# Editing a nanobody against the toxin RelE

The target is the bacterial addiction module toxin RelE: MSYRIIPADNFSRELKRLTKKYPSLKEEIKEISNILLNKPKTGTPIGHGCYKVRLSTPDKPGGKSKGFRLITYIVSKKEIIFLLSIYDKSEVSTLKDWEIKLIIKELDNIIV

The starting nanobody, numbered sequentially along its chain: EVQLVESGGGVVQPGRSLRLSCAASGFTLLDWIMHWVRQAPGKGLEWIGNIIQVGVPYYNPSLKSLVTISRDDSTNTLYLQMNSLRAEDTAIYYCARYRHYFGYSFPLNNLGYWGKGTLVTVSS

Predicted structure:
């Protein structure tokens, strides 16, 4: 079983912004990507096939509670792991359910 | 004007390696997710992989061990390194910039900018 990772445009844009502030986040994303390929459902389920993964880096002290959140969407039938969003917890208090639903709806319309 | 020009194709023997180039003009390559896609004779488009703005590549798992995607900031050029080529790797290879707010087109969606392709023929 071989999953493919598809980074969403929003994820990639936010990662670029965050990596300017926290350069080591790039390596953390590489590491979590490898973990996800072996265990797609890593993290805390948040509904709709999505998971929340807590990340931290040496460049941002405060541990995982104040670190980053990676939102994934798993489409098991297609063996796809979407990287939907990444955010700094100290900048955004919570990714809202309606935002996740909009992202998923758009992705489901594109997946053939 | 956005342009993508692939080069480096040709006839190669099985088991050999080949590096394809994609010269980009009219935009900064590093600001976009860039893709490699191929089309074998009589087949549909097959996504090879991409590279995101921070330089992390992601690959089609069936090709992951055979390919490497990279880019050169100073020349605004995207690369595809292919190793251990087989006859089934014969295809037209395209680089593409396509915009999806959340995603992904698999090779079935081409609402972006594509090069004209470069033909790779793997033949003994």
């Amino acid at each position: 079983m071989s999953y493919r990772i598809i980074p969403a445009d929003n994820f990639s844009r936010e990662l670029k912004r965050l990596t300017k502030k926290y350069p080591s986040l790039k390596e953390e994303i590489k590491e979590i990507s490898n973990i996800l390929l072996n265990k797609p459902k890593t993290g805390t389920p948040i509904g709709h096939g999505c998971y929340k993964v807590r990340l931290s880096t040496p460049d941002k002290p405060g541990g995982k509670s104040k670190g980053f959140r990676l939102i994934t969407y798993i489409v098991s039938k297609k063996e796809i792991i979407f990287l939907l969003s990444i955010y700094d917890k100290s900048e955004v208090s919570t990714l809202k359910d309606w935002e996740i639903k909009l992202i998923i709806k758009e992705l489901d319309n594109i997946i053939v | 004007e956005v342009q993508l020009v692939e080069s480096g194709g040709g006839v190669v023997q099985p088991g050999r390696s080949l590096r394809l180039s994609c010269a980009a003009s009219g935009f900064t390559l590093l600001d976009w997710i860039m893709h490699w896609v191929r089309q074998a004779p009589g087949k549909g488009l097959e996504w090879i992989g991409n590279i995101i703005q921070v330089g992390v590549p992601y690959y089609n798992p069936s090709l992951k061990s055979l390919v490497t995607i990279s880019r050169d900031d100073s020349t605004n050029t995207l690369y595809l390194q292919m190793n251990s080529l087989r006859a089934e790797d014969t295809a037209i290879y395209y680089c593409a910039r396509y915009r999806h707010y959340f995603g992904y087109s698999f090779p079935l969606n081409n609402l972006g900018y594509w090069g004209k392709g470069t033909l790779v023929t793997v033949s003994s």

All structures here are computed, and the effects on binding are estimates that no experiment has tested.

1. How is Asp31→Gln + Asn50→Phe + Gln53→Ser + Val54→Asp expected to compare with the starting design? Binding is likely much impaired, and no reliable pose emerges. The edits remove Asp31's salt bridge to target Lys16 and put a charge where Val54, in CDR2, rests against target Leu15, Lys16 and Thr19. Either could hurt, though this round cannot apportion blame.

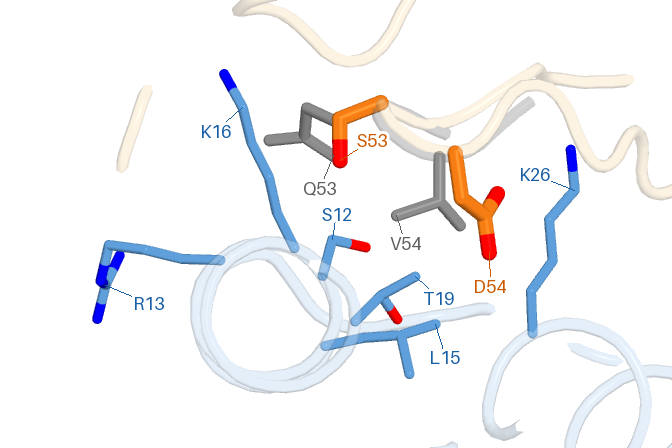
Val54→Asp and Gln53→Ser overlaid on the earlier pose near target Ser12, Leu15 and Lys16, with old side chains gray, new ones orange and target residues blue. These views use one predicted model apiece and draw its polar contacts as dashes; some don't hold up in repeat predictions, and the text doesn't count them.

2. Is the Arg99→His variant predicted to bind more strongly? Yes, and it becomes the current lead. In CDR3, Arg99 only grazes target Asp9, whereas histidine sits against it and forms a hydrogen bond. The compact ring may suit this spot better than a long arginine, despite arginine's complementary charge.

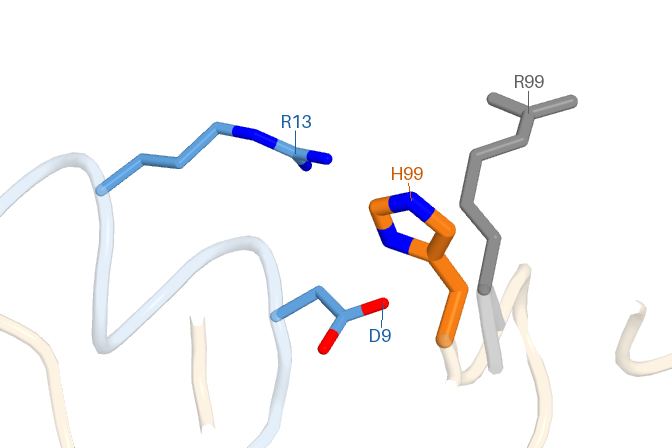
Arg99→His beside target Asp9 and Arg13.

3. Is Tyr58→His + Tyr59→Ser + Phe102→Pro + Tyr104→Arg a predicted improvement on the current lead? No, it is a large step backward, with no dependable pose. In the lead, Tyr58 lies against target Ile5, Pro7 and Leu83 and hydrogen-bonds to Ser33, while binder Phe102 meets target Ile110. Replacing several aromatics together probably strips away useful hydrophobic contact.

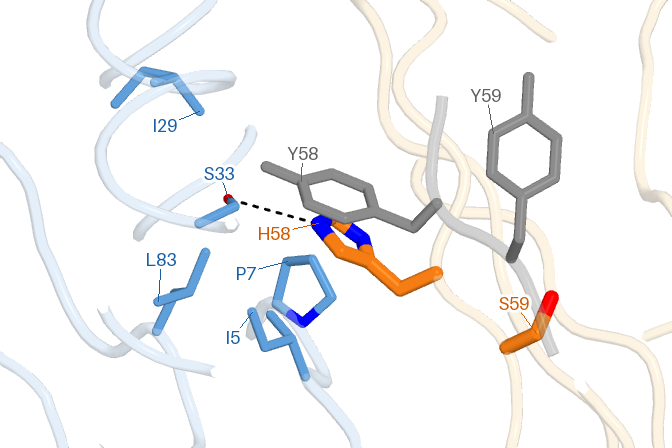
Tyr58→His and Tyr59→Ser near target Ile5, Pro7 and Ser33.

4. What is the modelled effect of Leu30→Asp? It is favourable, and the edit is kept. Leu30, in CDR1, only brushes target Lys16, while aspartate gains a backbone hydrogen bond to it. Binder Gln53 also picks up a hydrogen bond to target Ser12. A negative charge near the lysine plausibly helps too.

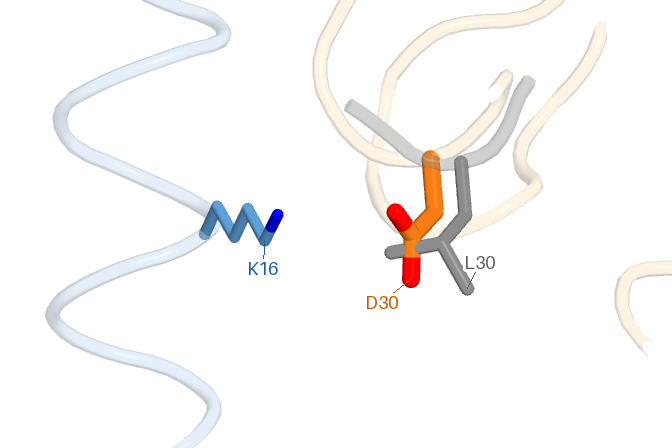
Leu30→Asp beside target Lys16.

5. What does Asp30→Gln do to the interaction? It is predicted to loosen it, so Asp30 stays. Glutamine loses the backbone hydrogen bond and, like the earlier leucine, hardly engages target Lys16. Polarity alone seems insufficient, which suggests that aspartate's charge or shorter length matters.

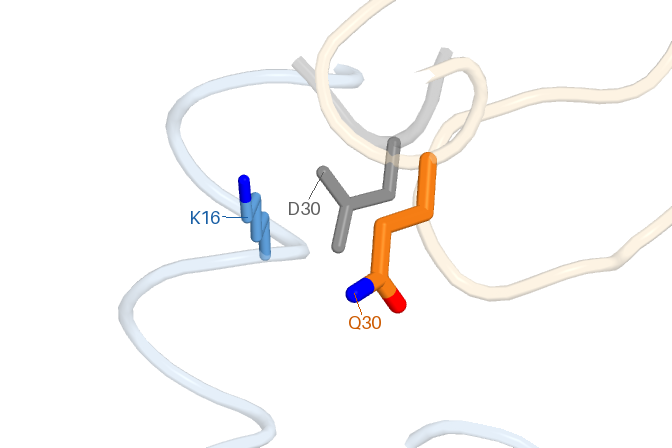
Asp30→Gln beside target Lys16.

6. Is the nanobody a worse binder after Tyr104→Met? No, predicted binding is about the same, and the current lead stands. Tyrosine skims target Ile6, Phe82 and Ile111, while methionine skims Ile110. This CDR3 edit apparently trades one marginal fit for another.

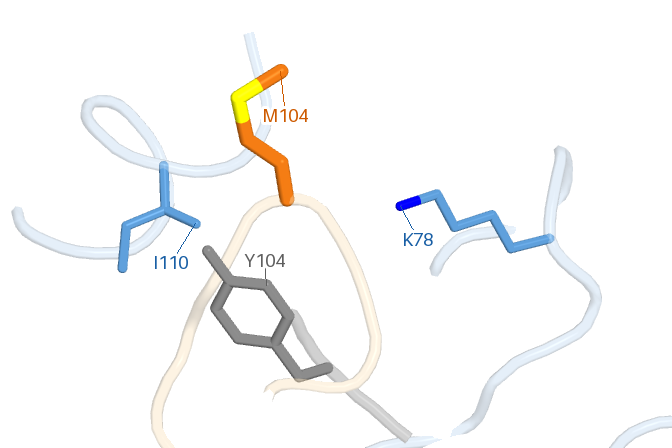
Tyr104→Met near target Lys78 and Ile110, with the old binder overlaid on the new pose.

7. How is Asp31→Trp expected to fare against the current lead? Binding is likely far weaker, and the variant cannot be placed reliably. A bulky, neutral tryptophan cannot keep Asp31's salt bridge to target Lys16. This lone edit points to that pairing as important, although crowding could also contribute.

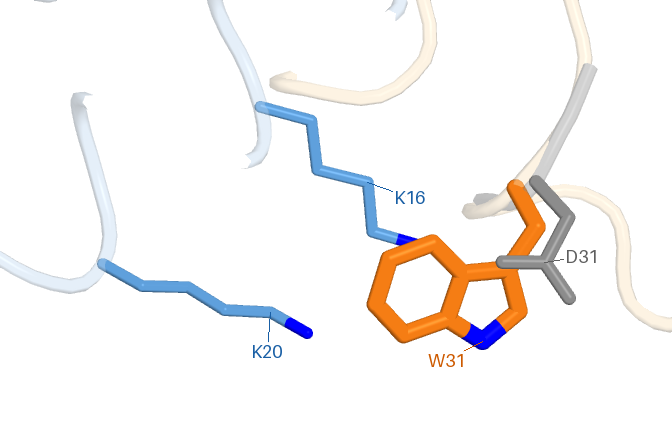
Asp31→Trp overlaid on the earlier pose near target Lys16 and Lys20.

8. Is the Ile52→Val variant predicted to bind more tightly? No, it appears to bind much more weakly. Both side chains sit against target Pro7 and Ser12, so the contacts do not explain the drop. Valine is one carbon smaller and may fill the space less snugly.

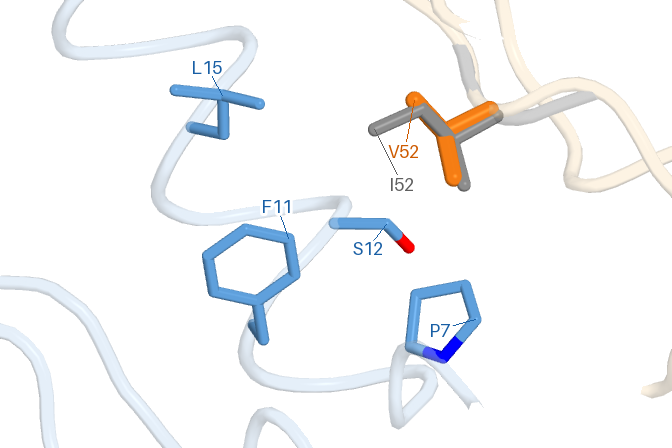
Ile52→Val near target Pro7, Phe11, Ser12 and Leu15.

9. Is Tyr98→Gln + Phe102→Ser + Tyr104→Leu + Phe106→Tyr predicted to improve on the current lead? Yes, and the whole set carries forward. Where Tyr104 made glancing contact, Leu104 nestles among target Tyr73, Phe82, Leu84, Leu107 and Ile110. Phe106 had no consistent partner, but Tyr106 hydrogen-bonds to target Lys78 and lies against it, Ile80 and Val112. Binder Pro107 also settles onto target Ile6.

In exchange, Ser102 gives up phenylalanine's contacts with target Leu84, Ile103 and Leu107, and binder His99 lets go of target Asp9, which the new Gln98 only brushes. CDR3 seems to cover the hydrophobic patch better overall, but no single edit can take the credit.

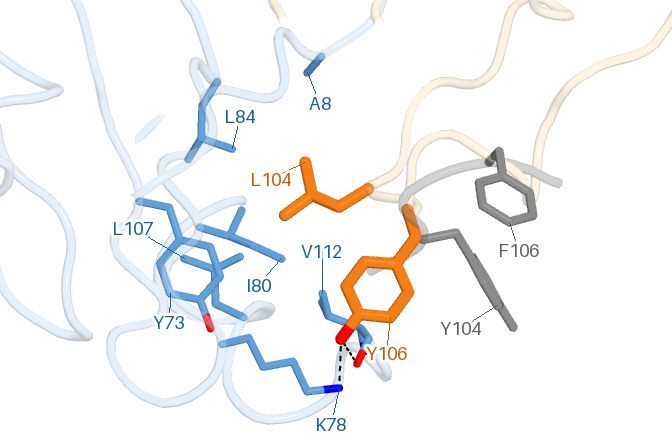
Tyr104→Leu and Phe106→Tyr near target Tyr73, Lys78, Ile80 and Leu84, with the old binder overlaid on the new pose.

10. How does Val54→Arg affect computed binding? It is strongly unfavourable, leaving no convincing pose. Valine fits against Leu15, Lys16 and Thr19 on a target helix and makes a backbone hydrogen bond to target Lys26. Arginine probably brings too much bulk, along with positive charge near those lysines.

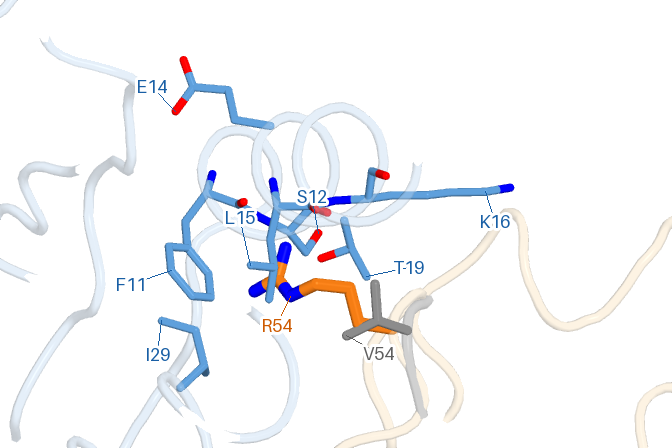
Val54→Arg overlaid on the earlier pose near target Leu15, Lys16 and Thr19.

11. What does Asp30→Ser + His100→Gly + Tyr101→Pro + Ser105→Gly do to the interaction? It is predicted to loosen it greatly. Hydrogen bonds from Asp30 to target Lys16 and from His100 to target Asp9 disappear, while positions 101 and 105 remain peripheral. Target Ser12 loses its contact with binder Ile52 and its hydrogen bond with Gln53, and binder Tyr58 eases off target Ser33. New contacts from binder Ile33 and Gln98 to target Asp9 do not compensate. The glycines and proline may also unsettle CDR3.

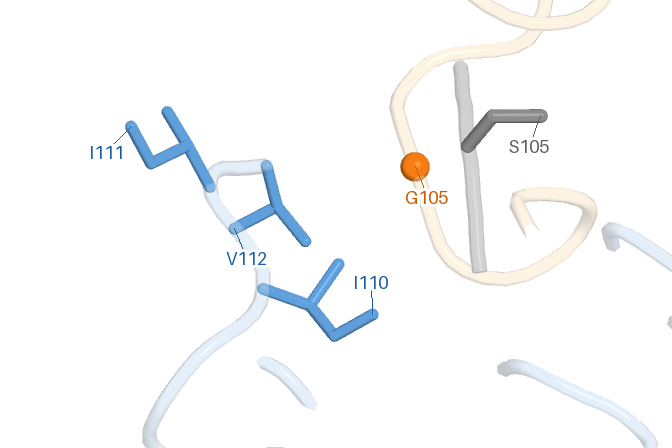
Ser105→Gly near target Ile110, Ile111 and Val112.

12. Does Gly55→Leu make a worse binder than the current lead? Yes, it is predicted to be far worse. Either residue only grazes target Lys26, but the pose shifts, separating binder Pro61, Leu104 and Tyr106 from target Arg4, Leu84 and Ile80, respectively. Glycine may permit a CDR2 shape on which distant contacts depend.

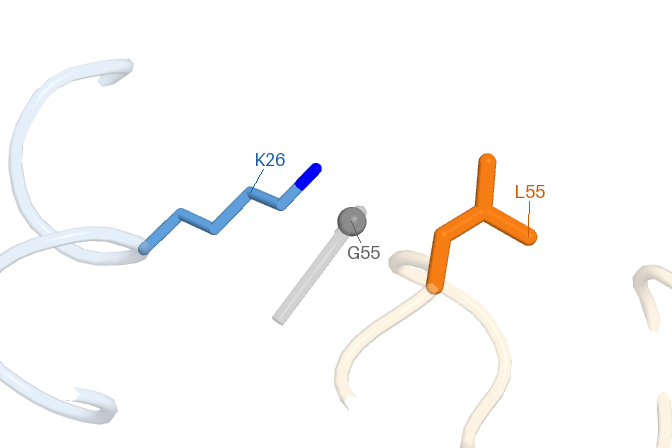
Gly55→Leu beside target Lys26.

13. What is the expected outcome of Gln53→Ile? Binding is likely much impaired. Isoleucine still meets target Ser12 and Lys16 and adds Arg13, but its hydrogen bond to Ser12 is now a backbone one, and binder Ile52 loses contact with that serine. Glutamine's polar tip seems worth more than added hydrophobic surface.

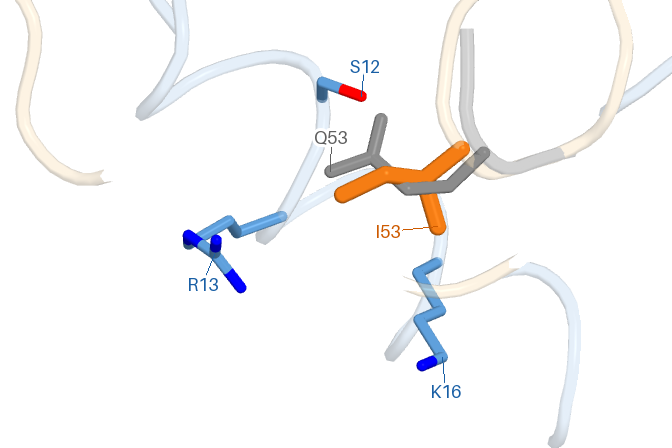
Gln53→Ile near target Ser12, Arg13 and Lys16.

14. Is Asp30→Ser + Tyr58→Phe + His100→Gly + Ser105→Gly predicted to strengthen binding? No, it appears to weaken it. Phe58 stays against target Ile5 and Pro7 and reaches Leu83, but lacks the hydroxyl that bonded to Ser33. The hydrogen bonds from binder Asp30 and His100 vanish again, while Gln98 gains one to target Asp9. The setback is milder than in round 11, perhaps because Tyr101 remains, though position 58 differs too.

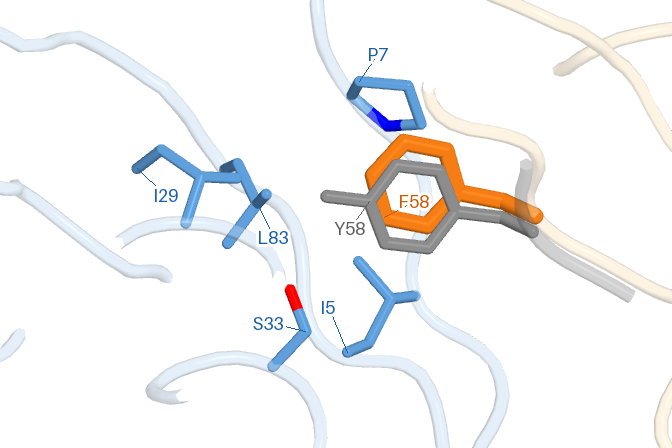
Tyr58→Phe near target Ile5, Pro7, Ser33 and Leu83.

15. Is Ile52→Gln a predicted step forward? No, it is a long step back, with no trustworthy pose. A polar amide replaces the hydrocarbon lying against target Pro7 and Ser12. Together with the valine result, this suggests that the site is sensitive to both shape and hydrophobicity.

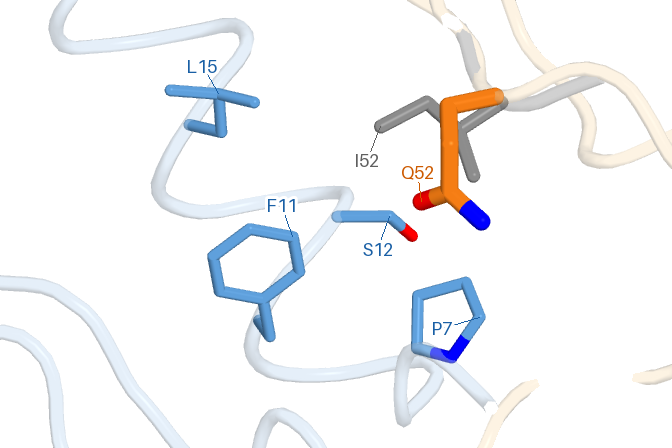
Ile52→Gln overlaid on the earlier pose near target Pro7, Phe11 and Ser12.

16. What effect does Gln53→His + Gly55→Gln + Val56→Gln + His100→Arg have on modelled binding? Binding suffers heavily, and the pose becomes uncertain. The edits replace the binder's hydrogen-bond partners for target Ser12 and Asp9, its CDR2 glycine, and the valine resting on target Lys26 and Lys30. Their shares cannot be separated, although positions 53 and 55 have each proved sensitive alone.

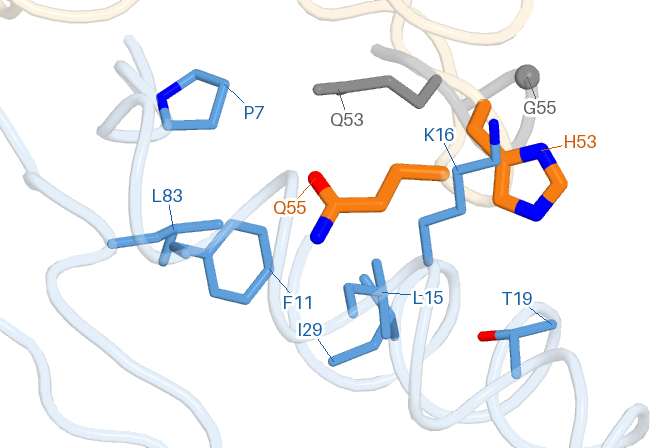
Gln53→His and Gly55→Gln overlaid on the earlier pose near target Leu15, Lys16 and Thr19.

The best design is the round 9 variant, which is predicted to bind far better than the start. It carries Leu30→Asp + Tyr98→Gln + Arg99→His + Phe102→Ser + Tyr104→Leu + Phe106→Tyr.

Its sequence: EVQLVESGGGVVQPGRSLRLSCAASGFTLDDWIMHWVRQAPGKGLEWIGNIIQVGVPYYNPSLKSLVTISRDDSTNTLYLQMNSLRAEDTAIYYCARQHHYSGLSYPLNNLGYWGKGTLVTVSS

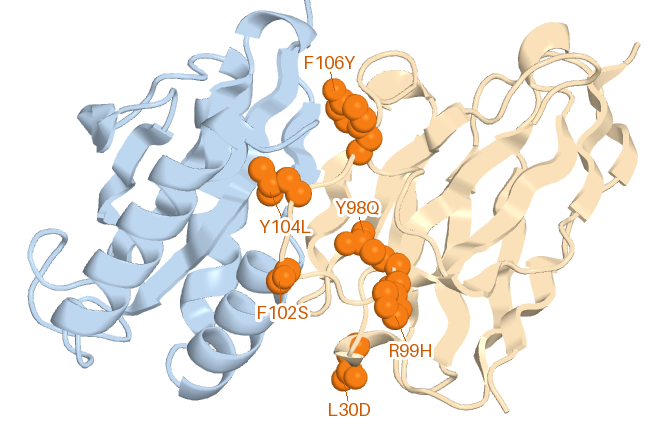
The final complex, with the target pale blue, the binder pale orange and side chains that differ from the start as orange spheres.

So what does RelE want from a binder? In CDR1, the predictions favour short acidic side chains at positions 30 and 31, facing target Lys16. In CDR2, they favour a close fit: isoleucine at 52 against target Pro7 and Ser12, glutamine at 53 to bond with that serine, a compact hydrophobic valine at 54, and glycine at 55. Binder Val56 and Tyr58 extend this surface, though they are only ever edited in groups.

In CDR3, where the support also comes from combined edits, the predictions favour histidine at 100 bonding to target Asp9, leucine at 104 in the hydrophobic patch around target Phe82 and Leu84, and tyrosine at 106 reaching target Lys78.

They argue against removing the CDR1 acids, shrinking position 52 or making it polar, putting charge at 54 or bulk at 55, and trading a side-chain hydrogen bond for extra hydrophobic contact at 53.